# Mutations in a nanobody against a Flavobacteriaceae lipocalin-like protein

The target is a lipocalin-like domain-containing protein from Flavobacteriaceae, with this sequence: MKKQKYILIAVLAMLGSLVQSCSSDDDSGAPASDTYIRFTIDGTDYDFGNIITAESLSITFNGNNGETIQDVGDTRISIYLPLDIVVGNHNIEGGAFGGDYKVSFTSEPMGFDFDFAHDGSINVTSVTEDYVEGTFTATIMSESEETITLVDGEFKAMPIE

The starting binder is a 117-residue nanobody: EVQLVESGGGLVQPGGSLRLSCAASGGPFSSSEFGWFRQAPGKEREFVAAIHVAVGKTAYADSVKGRFTISADNSKNTAYLQMNSLKPEDTAVYYCAKKRGGGGIDWGQGTLVTVSS

Here is the predicted structure of the unmutated complex.
Amino acid sequence: MKKQKYILIAVLAMLGSLVQSCSSDDDSGAPASDTYIRFTIDGTDYDFGNIITAESLSITFNGNNGETIQDVGDTRISIYLPLDIVVGNHNIEGGAFGGDYKVSFTSEPMGFDFDFAHDGSINVTSVTEDYVEGTFTATIMSESEETITLVDGEFKAMPIE
Amino acid sequence: EVQLVESGGGLVQPGGSLRLSCAASGGPFSSSEFGWFRQAPGKEREFVAAIHVAVGKTAYADSVKGRFTISADNSKNTAYLQMNSLKPEDTAVYYCAKKRGGGGIDWGQGTLVTVSS
């Protein structure tokens, strides 16, 4: 029980500390123009480069507005795929629990605490040796019951380093 | 401090039914996601079912779809797992989990379900 609790907490908490598990000796190994996560919330466009890929129980693509690998900024997004990536449209079936396809988001400037989307989809359009590409939408409710919707989502990230 | 207290476990024959309860206190209920997990002897804990209370959206492991139903009663701060058509392989300690806002998971202490003739 306590061992399982700590393992699950570490996995969920790693979303805020993925910099450590995703860090490499070469922070600039992938140019910003090669990888991205883009989306729009209430008419405001977000375009994050230098996407960090992490692998644990799932594959996670992590974007943020930080300027270095150690600075994850104050706005962060993560896209979660199963280790066995399959091309096609996949619904976001659950929040933090259940379902293999997830999106999480946080933004201090918006006052939006970290949480997982409870609705939306991830459409994986291409999987190659070098990149995974796709589109997404996500609807997220915070603990204060504030709801946001990420629209026109696009991503391109490396599958594993 | 959030506390989760599971109840409703017990001994039941194959094909029988049980209803598990998870009474929650010390935190918001309606904005939360609740899950049921189970752990059989010698095995890893596995996901069973989840519900986002405010939205009402549910998810289930394939092994329990059509047999188990998760629900929540906001007025009682309680999540439920209705387990029908129980099989010996459903024997396990069942744990309630609650997702906190901002991340993290609170766990209950577990309730034992034994399915045996």

Residues are numbered sequentially along each chain, not by an antibody scheme. All structures and binding effects described here are computed, and none has been measured.

The site comprises a target loop from I92 to G98, a stretch from D113 to D119, and an acidic edge where E143 and E145 follow M141. In the starting model, binder residues E33, F37, F47, A50, A97, K99 and I105 gather around target F97. CDR1 reaches the acidic edge, CDR2 lies against target H118 and M141, and CDR3 meets the strand bearing target F114. Each mutant is built on, and compared with, the best design so far, called the template.

## G35D + I105L

G35D + I105L is likely a large setback for binding. In the template, I105 of CDR3 rests against target F97, while G35 of CDR1 only grazes it. The mutant cannot be placed reliably on the target, so its contacts are unknown. A carboxylate near the aromatic ring may be costly, although leucine's different branching could also matter.

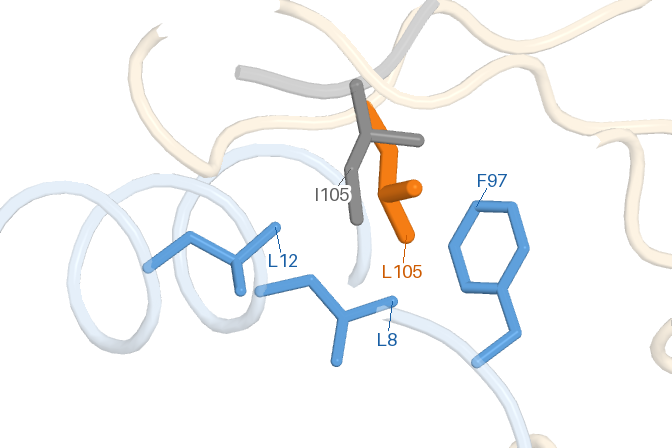
I105L is overlaid on the template pose near target L8, L12 and F97, with the old side chain gray, the new one orange and target residues blue. Each close-up shows one of several predicted models, with close polar atoms joined by dashes; a bond that most other predictions lack is treated as absent in the text.

## E33I + G104L

With E33I + G104L, the predicted consequence is much worse binding. E33 of CDR1 lies along target G95 to F97 and hydrogen-bonds to the backbone of A96 and F97, whereas G104 of CDR3 has no lasting contact. No dependable pose emerges. Isoleucine's side chain cannot make those hydrogen bonds, which is one plausible cause.

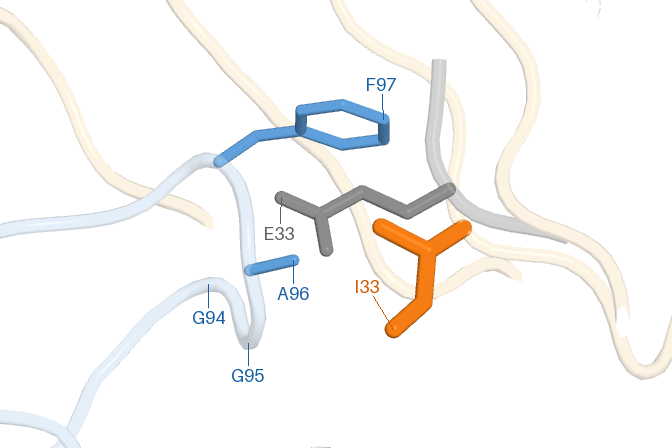
E33I is shown beside target G94, G95, A96 and F97.

## G35N + K99P

The prediction for G35N + K99P is that binding is sharply down. K99 of CDR3 leans on target A96, F97 and F116 and forms a salt bridge with D115. The mutant's position is unresolved, but proline removes both reach and charge while constraining the backbone, and asparagine at 35 may crowd target F97.

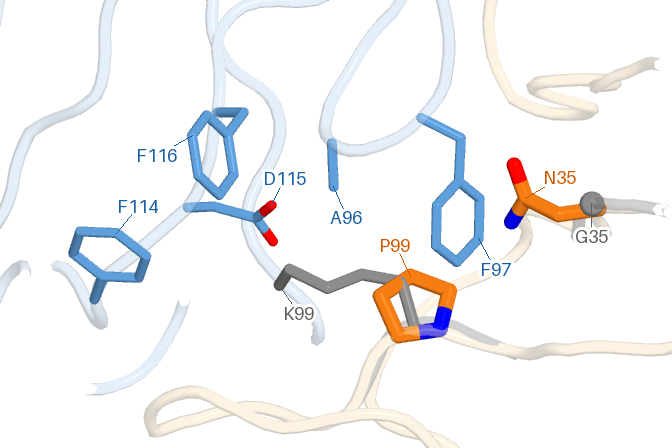
K99P and G35N are overlaid on the template pose near target A96, F97, D115 and F116.

## E33P + G101N

Introducing E33P + G101N greatly decreases predicted affinity. The mutant has no convincing placement. Proline cannot reproduce the side-chain hydrogen bonds from binder E33 to the target loop. G101 of CDR3 only brushes target F114 and E143, although its flexibility may matter to the shape of CDR3.

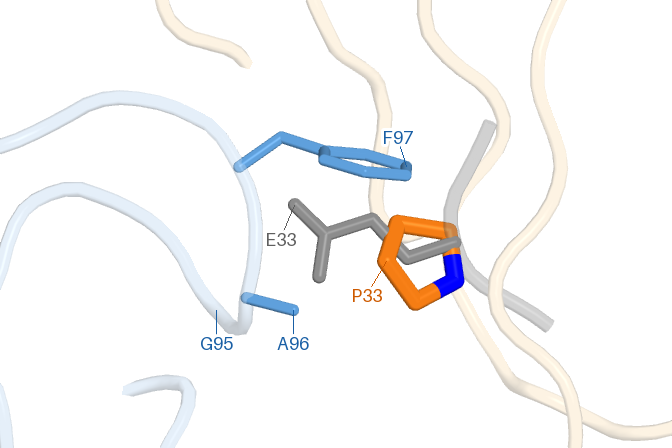
E33P is overlaid on the template pose beside target G95, A96 and F97.

## K57S + G104Y

For K57S + G104Y, modelled binding is far lower. K57 of CDR2 hydrogen-bonds to the backbone of target I92 and H118, touches E93 and pairs with D119. Short, neutral serine is unlikely to span these partners, and tyrosine adds bulk at a CDR3 position with no regular contact. Without a trustworthy pose, both explanations remain inferences.

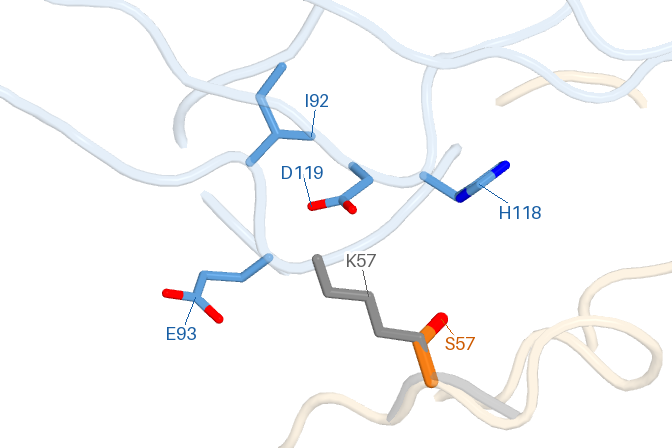
K57S is overlaid on the template pose among target I92, E93, H118 and D119.

## S31V + G35S

S31V + G35S is likely a major setback. S31 of CDR1 hydrogen-bonds to the backbone of target E143 and sits against E143 and E145. The mutant finds no reliable orientation. Valine offers this acidic edge no hydroxyl, and even serine may be too large for position 35.

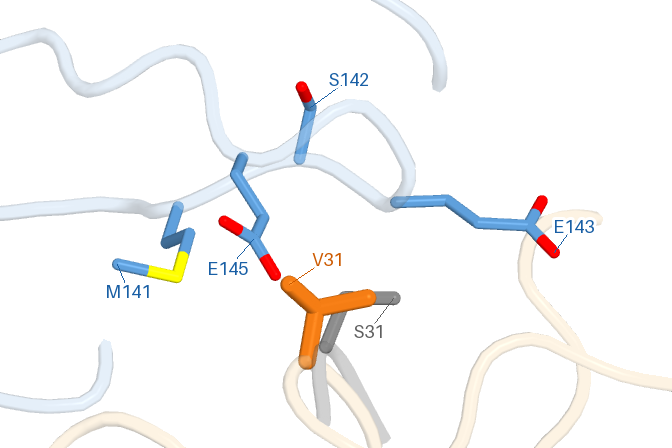
S31V is overlaid on the template pose near target M141, S142, E143 and E145.

## G35K + G103Y

In the case of G35K + G103Y, computed binding worsens greatly. Both glycines make only glancing contact in the template, G35 with target F97 and G103 of CDR3 with target F114. No clear pose results, and the old contacts explain little, though the larger side chains may lack room.

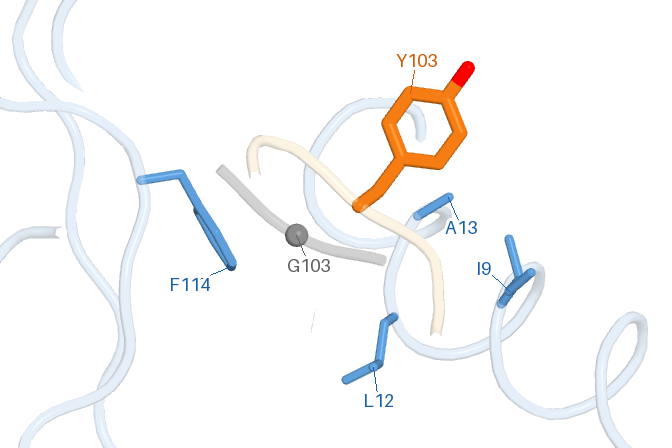
G103Y is overlaid on the template pose near target I9, L12, A13 and F114.

## G35R + K99L

The call for G35R + K99L is that predicted binding is far down. Leucine cannot keep the salt bridge from binder K99 to target D115, and arginine puts a long, charged side chain where glycine approaches target F97. The complex is too uncertain to show which matters more.

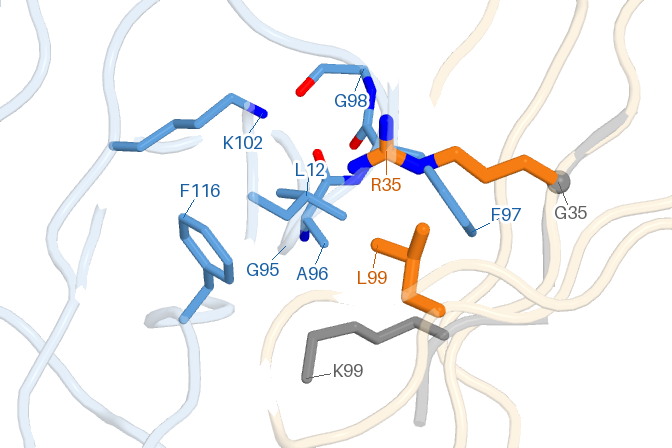
K99L and G35R are overlaid on the template pose near target A96, F97, G98 and F116.

## G35I + A97Y

Introducing G35I + A97Y strongly reduces expected affinity. Binder A97, at the base of CDR3, contacts target F97, with G35 close by. The mutant has no credible pose. Enlarging both small residues plausibly fills the space that the target ring occupies. The starting design remains the template.

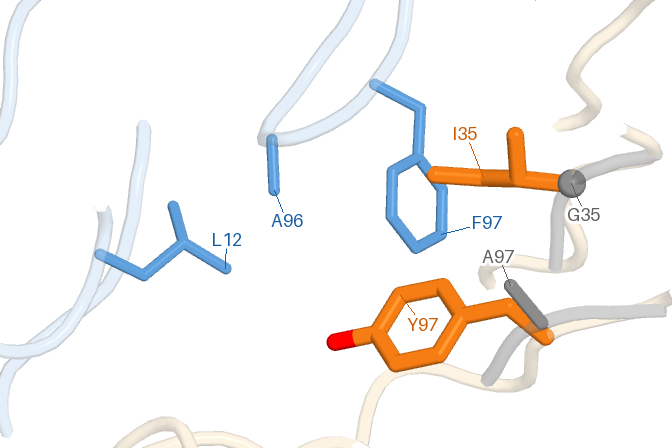
A97Y and G35I are overlaid on the template pose beside target L12, A96 and F97.

## S30R + G102A

For S30R + G102A, predicted binding is higher. In CDR1, the hydrogen bond from S30 to target E145 gives way to an arginine that lies against E145 and forms a salt bridge, a natural match for an acidic edge. In CDR3, the main-chain hydrogen bond of position 102 moves from target F114 to D113.

Binder R100 also gains contact with target E143, while binder S31 loses E145, K57 loses E93, and K99 loses its salt bridge to D115. Neither mutation can be credited alone, and both enter the template.

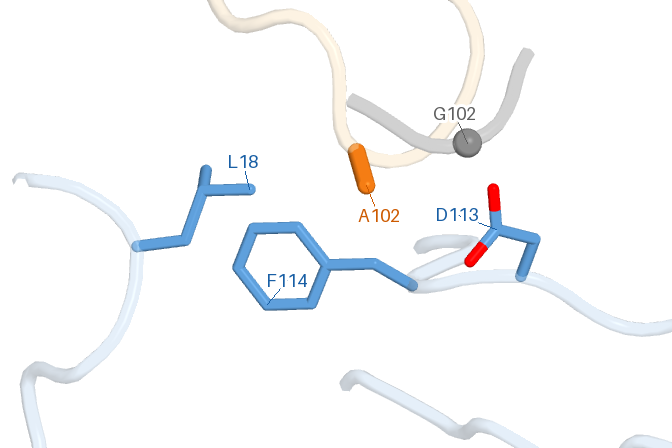
G102A is shown with target L18, D113 and F114.

## P28M + A54P

P28M + A54P is likely a severe setback relative to the new template. P28 of CDR1 rests on target E143, but methionine finds no stable partner. Proline at 54 in CDR2 keeps alanine's contact with target M141. Although binder A102 gains a hydrogen bond to target D113, binder R30 and R100 no longer lie against E145 and E143, respectively, suggesting a looser fit along the acidic edge.

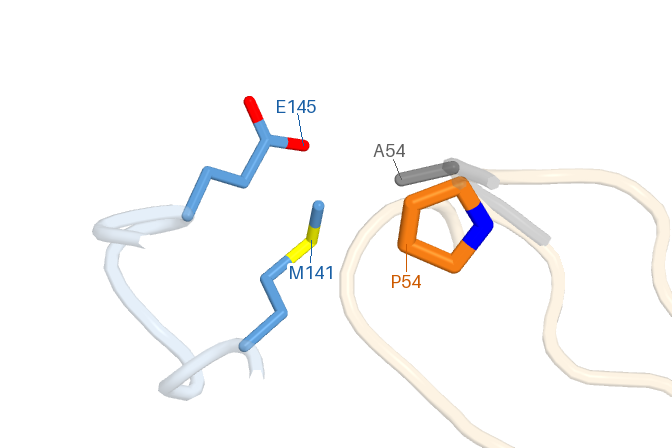
A54P is shown beside target M141 and E145.

## P28K + A97Q

With P28K + A97Q, the modelled consequence is much poorer binding. The replaced residues contact target E143 and F97, respectively, and the mutant cannot be positioned with confidence. Lysine might seem suited to a glutamate neighbour, but it sacrifices proline's rigidity, while glutamine may intrude on the space around target F97.

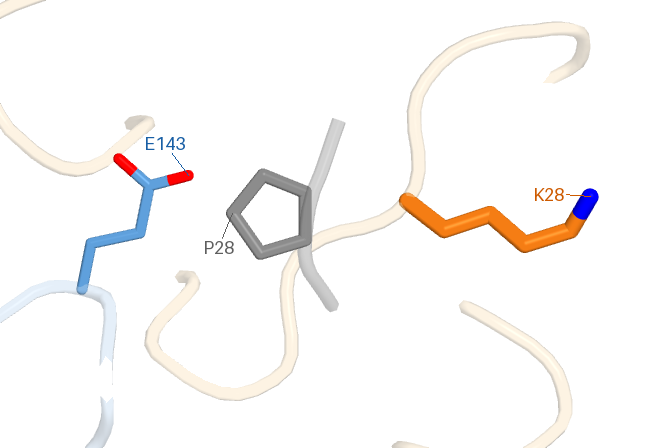
P28K is overlaid on the template pose next to target E143.

## E33D + R100K

The prediction for E33D + R100K is that binding is roughly flat. In the current template, E33 hydrogen-bonds to the backbone of target G95 and A96. The shorter aspartate keeps the A96 bond and still lies along the loop. In CDR3, K100 preserves arginine's salt bridge to target D115 and contact with E143, and adds a hydrogen bond to the M141 backbone.

Binder K57, however, loses its bonds to the backbone of target I92 and H118. Both charges are conserved, and gains and losses appear to balance. The template is unchanged.

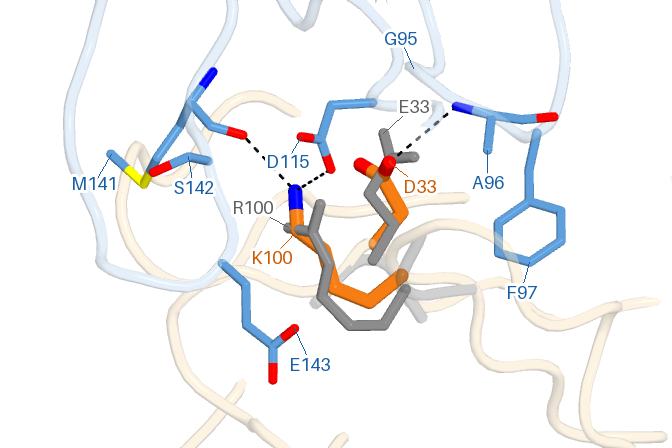
E33D and R100K are shown with target G95, A96, F97, D115, M141 and E143.

## F34W + A102R

Introducing F34W + A102R decreases predicted affinity. Position 34 of CDR1 only skims target F97 with either ring. R102 forms a salt bridge with target D113, and binder K99 regains its bridge to D115. Yet the nanobody shifts, parting P28 from target E143 and R30 from E145. The new charge pairs apparently do not repay the lost CDR1 contacts.

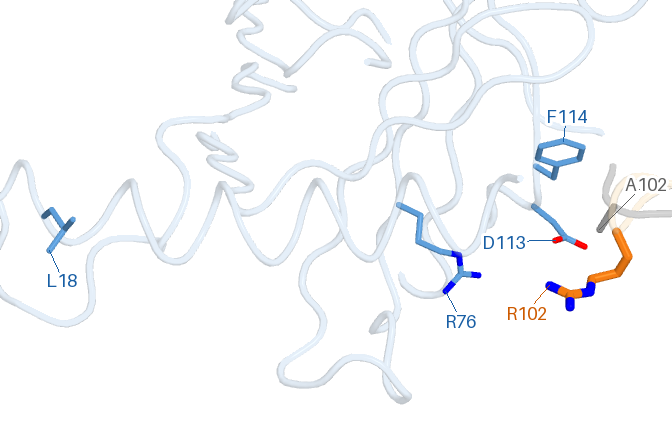
A102R is shown near target L18, R76, D113 and F114.

## E33T + A102D

For E33T + A102D, computed binding is much lower. Threonine retains contact with target F97 but none of glutamate's hydrogen bonds to the loop. D102 loses the main-chain bond to target D113, perhaps through repulsion between the carboxylates, and merely grazes F114. The binder moves, also losing the K57 bond to target I92 and the R100 contact with E143.

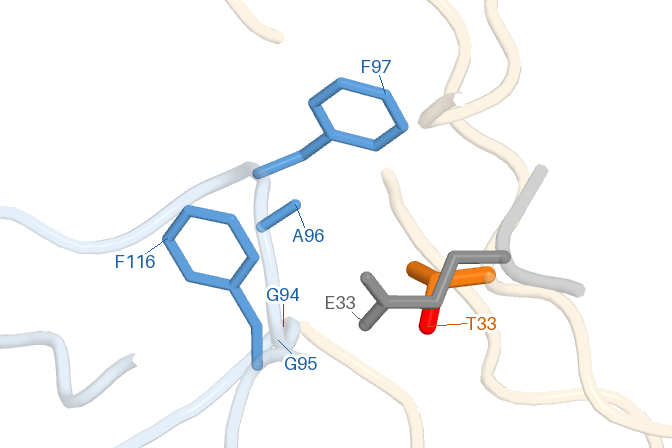
E33T is shown with target G94, G95, A96, F97 and F116.

## S31F + F34L

S31F + F34L is likely a large step backward. F31 lies against target E143 and E145 but lacks serine's hydrogen bond to the E143 backbone, while L34 stays marginal to target F97. Binder P28, R30 and A54 lose their packing against target E143, E145 and M141, respectively. The bulky ring may displace these neighbours, at a cost that new bonds from K99 to target D115 and from A102 to D113 do not seem to offset.

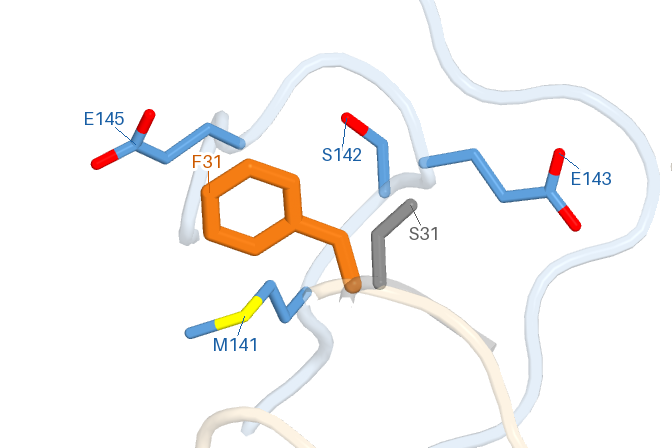
S31F is shown beside target M141, S142, E143 and E145.

## R30S + A54G

In the case of R30S + A54G, predicted binding worsens sharply. Restoring serine exchanges the salt bridge and packing at target E145 for a hydrogen bond, and glycine at 54 scarcely reaches target M141. Binder A102 also loses its main-chain bond to target D113. This fits a useful role for R30, but the simultaneous loss of alanine's methyl group prevents a clean attribution.

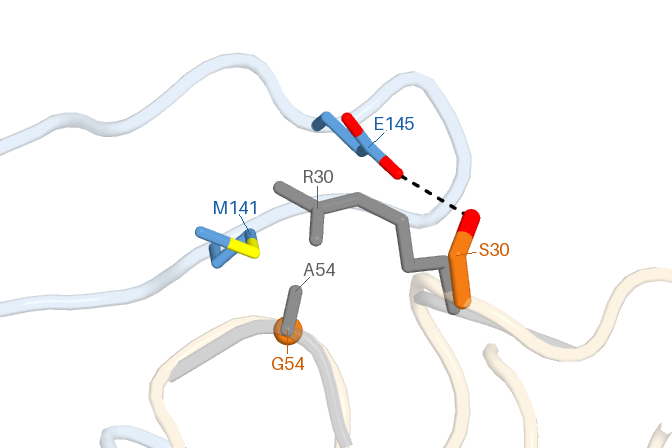
R30S and A54G are shown near target M141 and E145, with the template overlaid on the mutant's pose.

## H52F + K99F

The call for H52F + K99F is that predicted binding is up. In CDR2, F52 keeps histidine's contact with target H118 and exchanges M141 for G95. In CDR3, F99 keeps target A96 and F97 and extends to F114 and F116. Binder framework residue F47 also gains contact with target Y6.

K99 has no salt bridge in this template, so replacing it may cost little while adding a ring to a cluster of target phenylalanines. The earlier proline and leucine at 99 lack that ring, and each comes with a G35 mutation. The contributions of F52 and F99 are not separated, and both are carried forward.

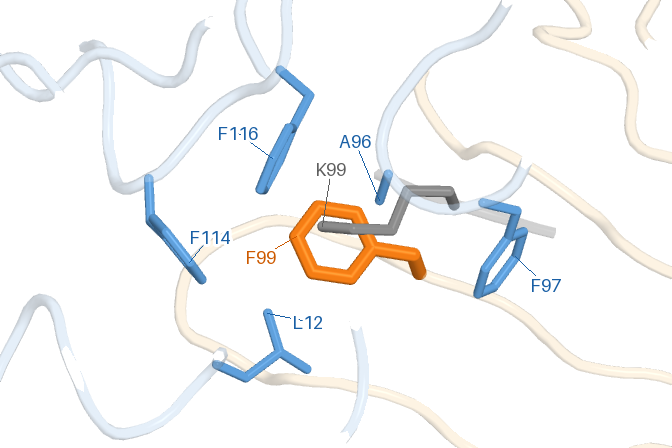
K99F is shown among target L12, A96, F97, F114 and F116.

## The final design and what the target favors

The best design overall carries S30R + H52F + K99F + G102A. It has a confidently modelled interface and is predicted to bind far better than the starting nanobody.

Its sequence is: EVQLVESGGGLVQPGGSLRLSCAASGGPFRSSEFGWFRQAPGKEREFVAAIFVAVGKTAYADSVKGRFTISADNSKNTAYLQMNSLKPEDTAVYYCAKFRGAGGIDWGQGTLVTVSS

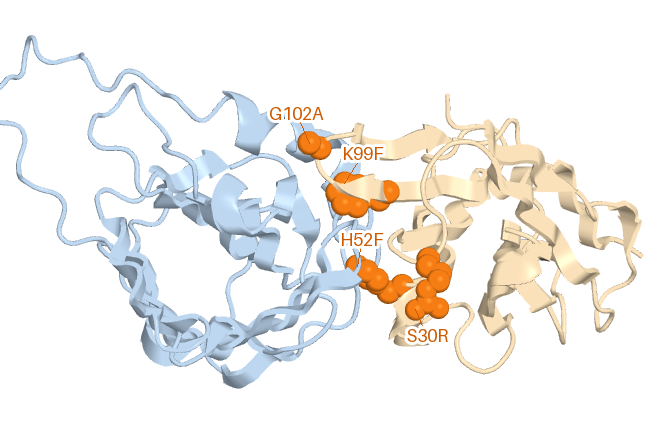
The final complex is shown with the target pale blue, the binder pale orange and the side chains that differ from the start as orange spheres.

Because every mutant carries paired mutations, preferences at single positions are inferences. The predictions favor a nonpolar enclosure for target F97, built from binder F37, F47, A50, A97 and I105, with an aromatic residue at 99 reaching target F114 and F116. They also favor leaving room for F97, since every mutant that enlarges binder G35 or A97 fares far worse.

Around this core, the models favor a carboxylate at binder position 33 for the target loop backbone, and lysine at 57 for target I92, H118 and D119. Binder F52 and V55 cover target H118, and A54 meets M141. At the acidic edge, the preferred binder residues are proline at 28, arginine at 30, a small hydrogen-bonding serine at 31 and a positive side chain at 100. Alanine at 102 suits main-chain pairing with target D113.

The predictions argue against bulk at binder positions 31, 35 and 97, uncharged replacements at 33, and either charge at 102. They also disfavor new salt bridges that come at the expense of the CDR1 contacts with target E143 and E145.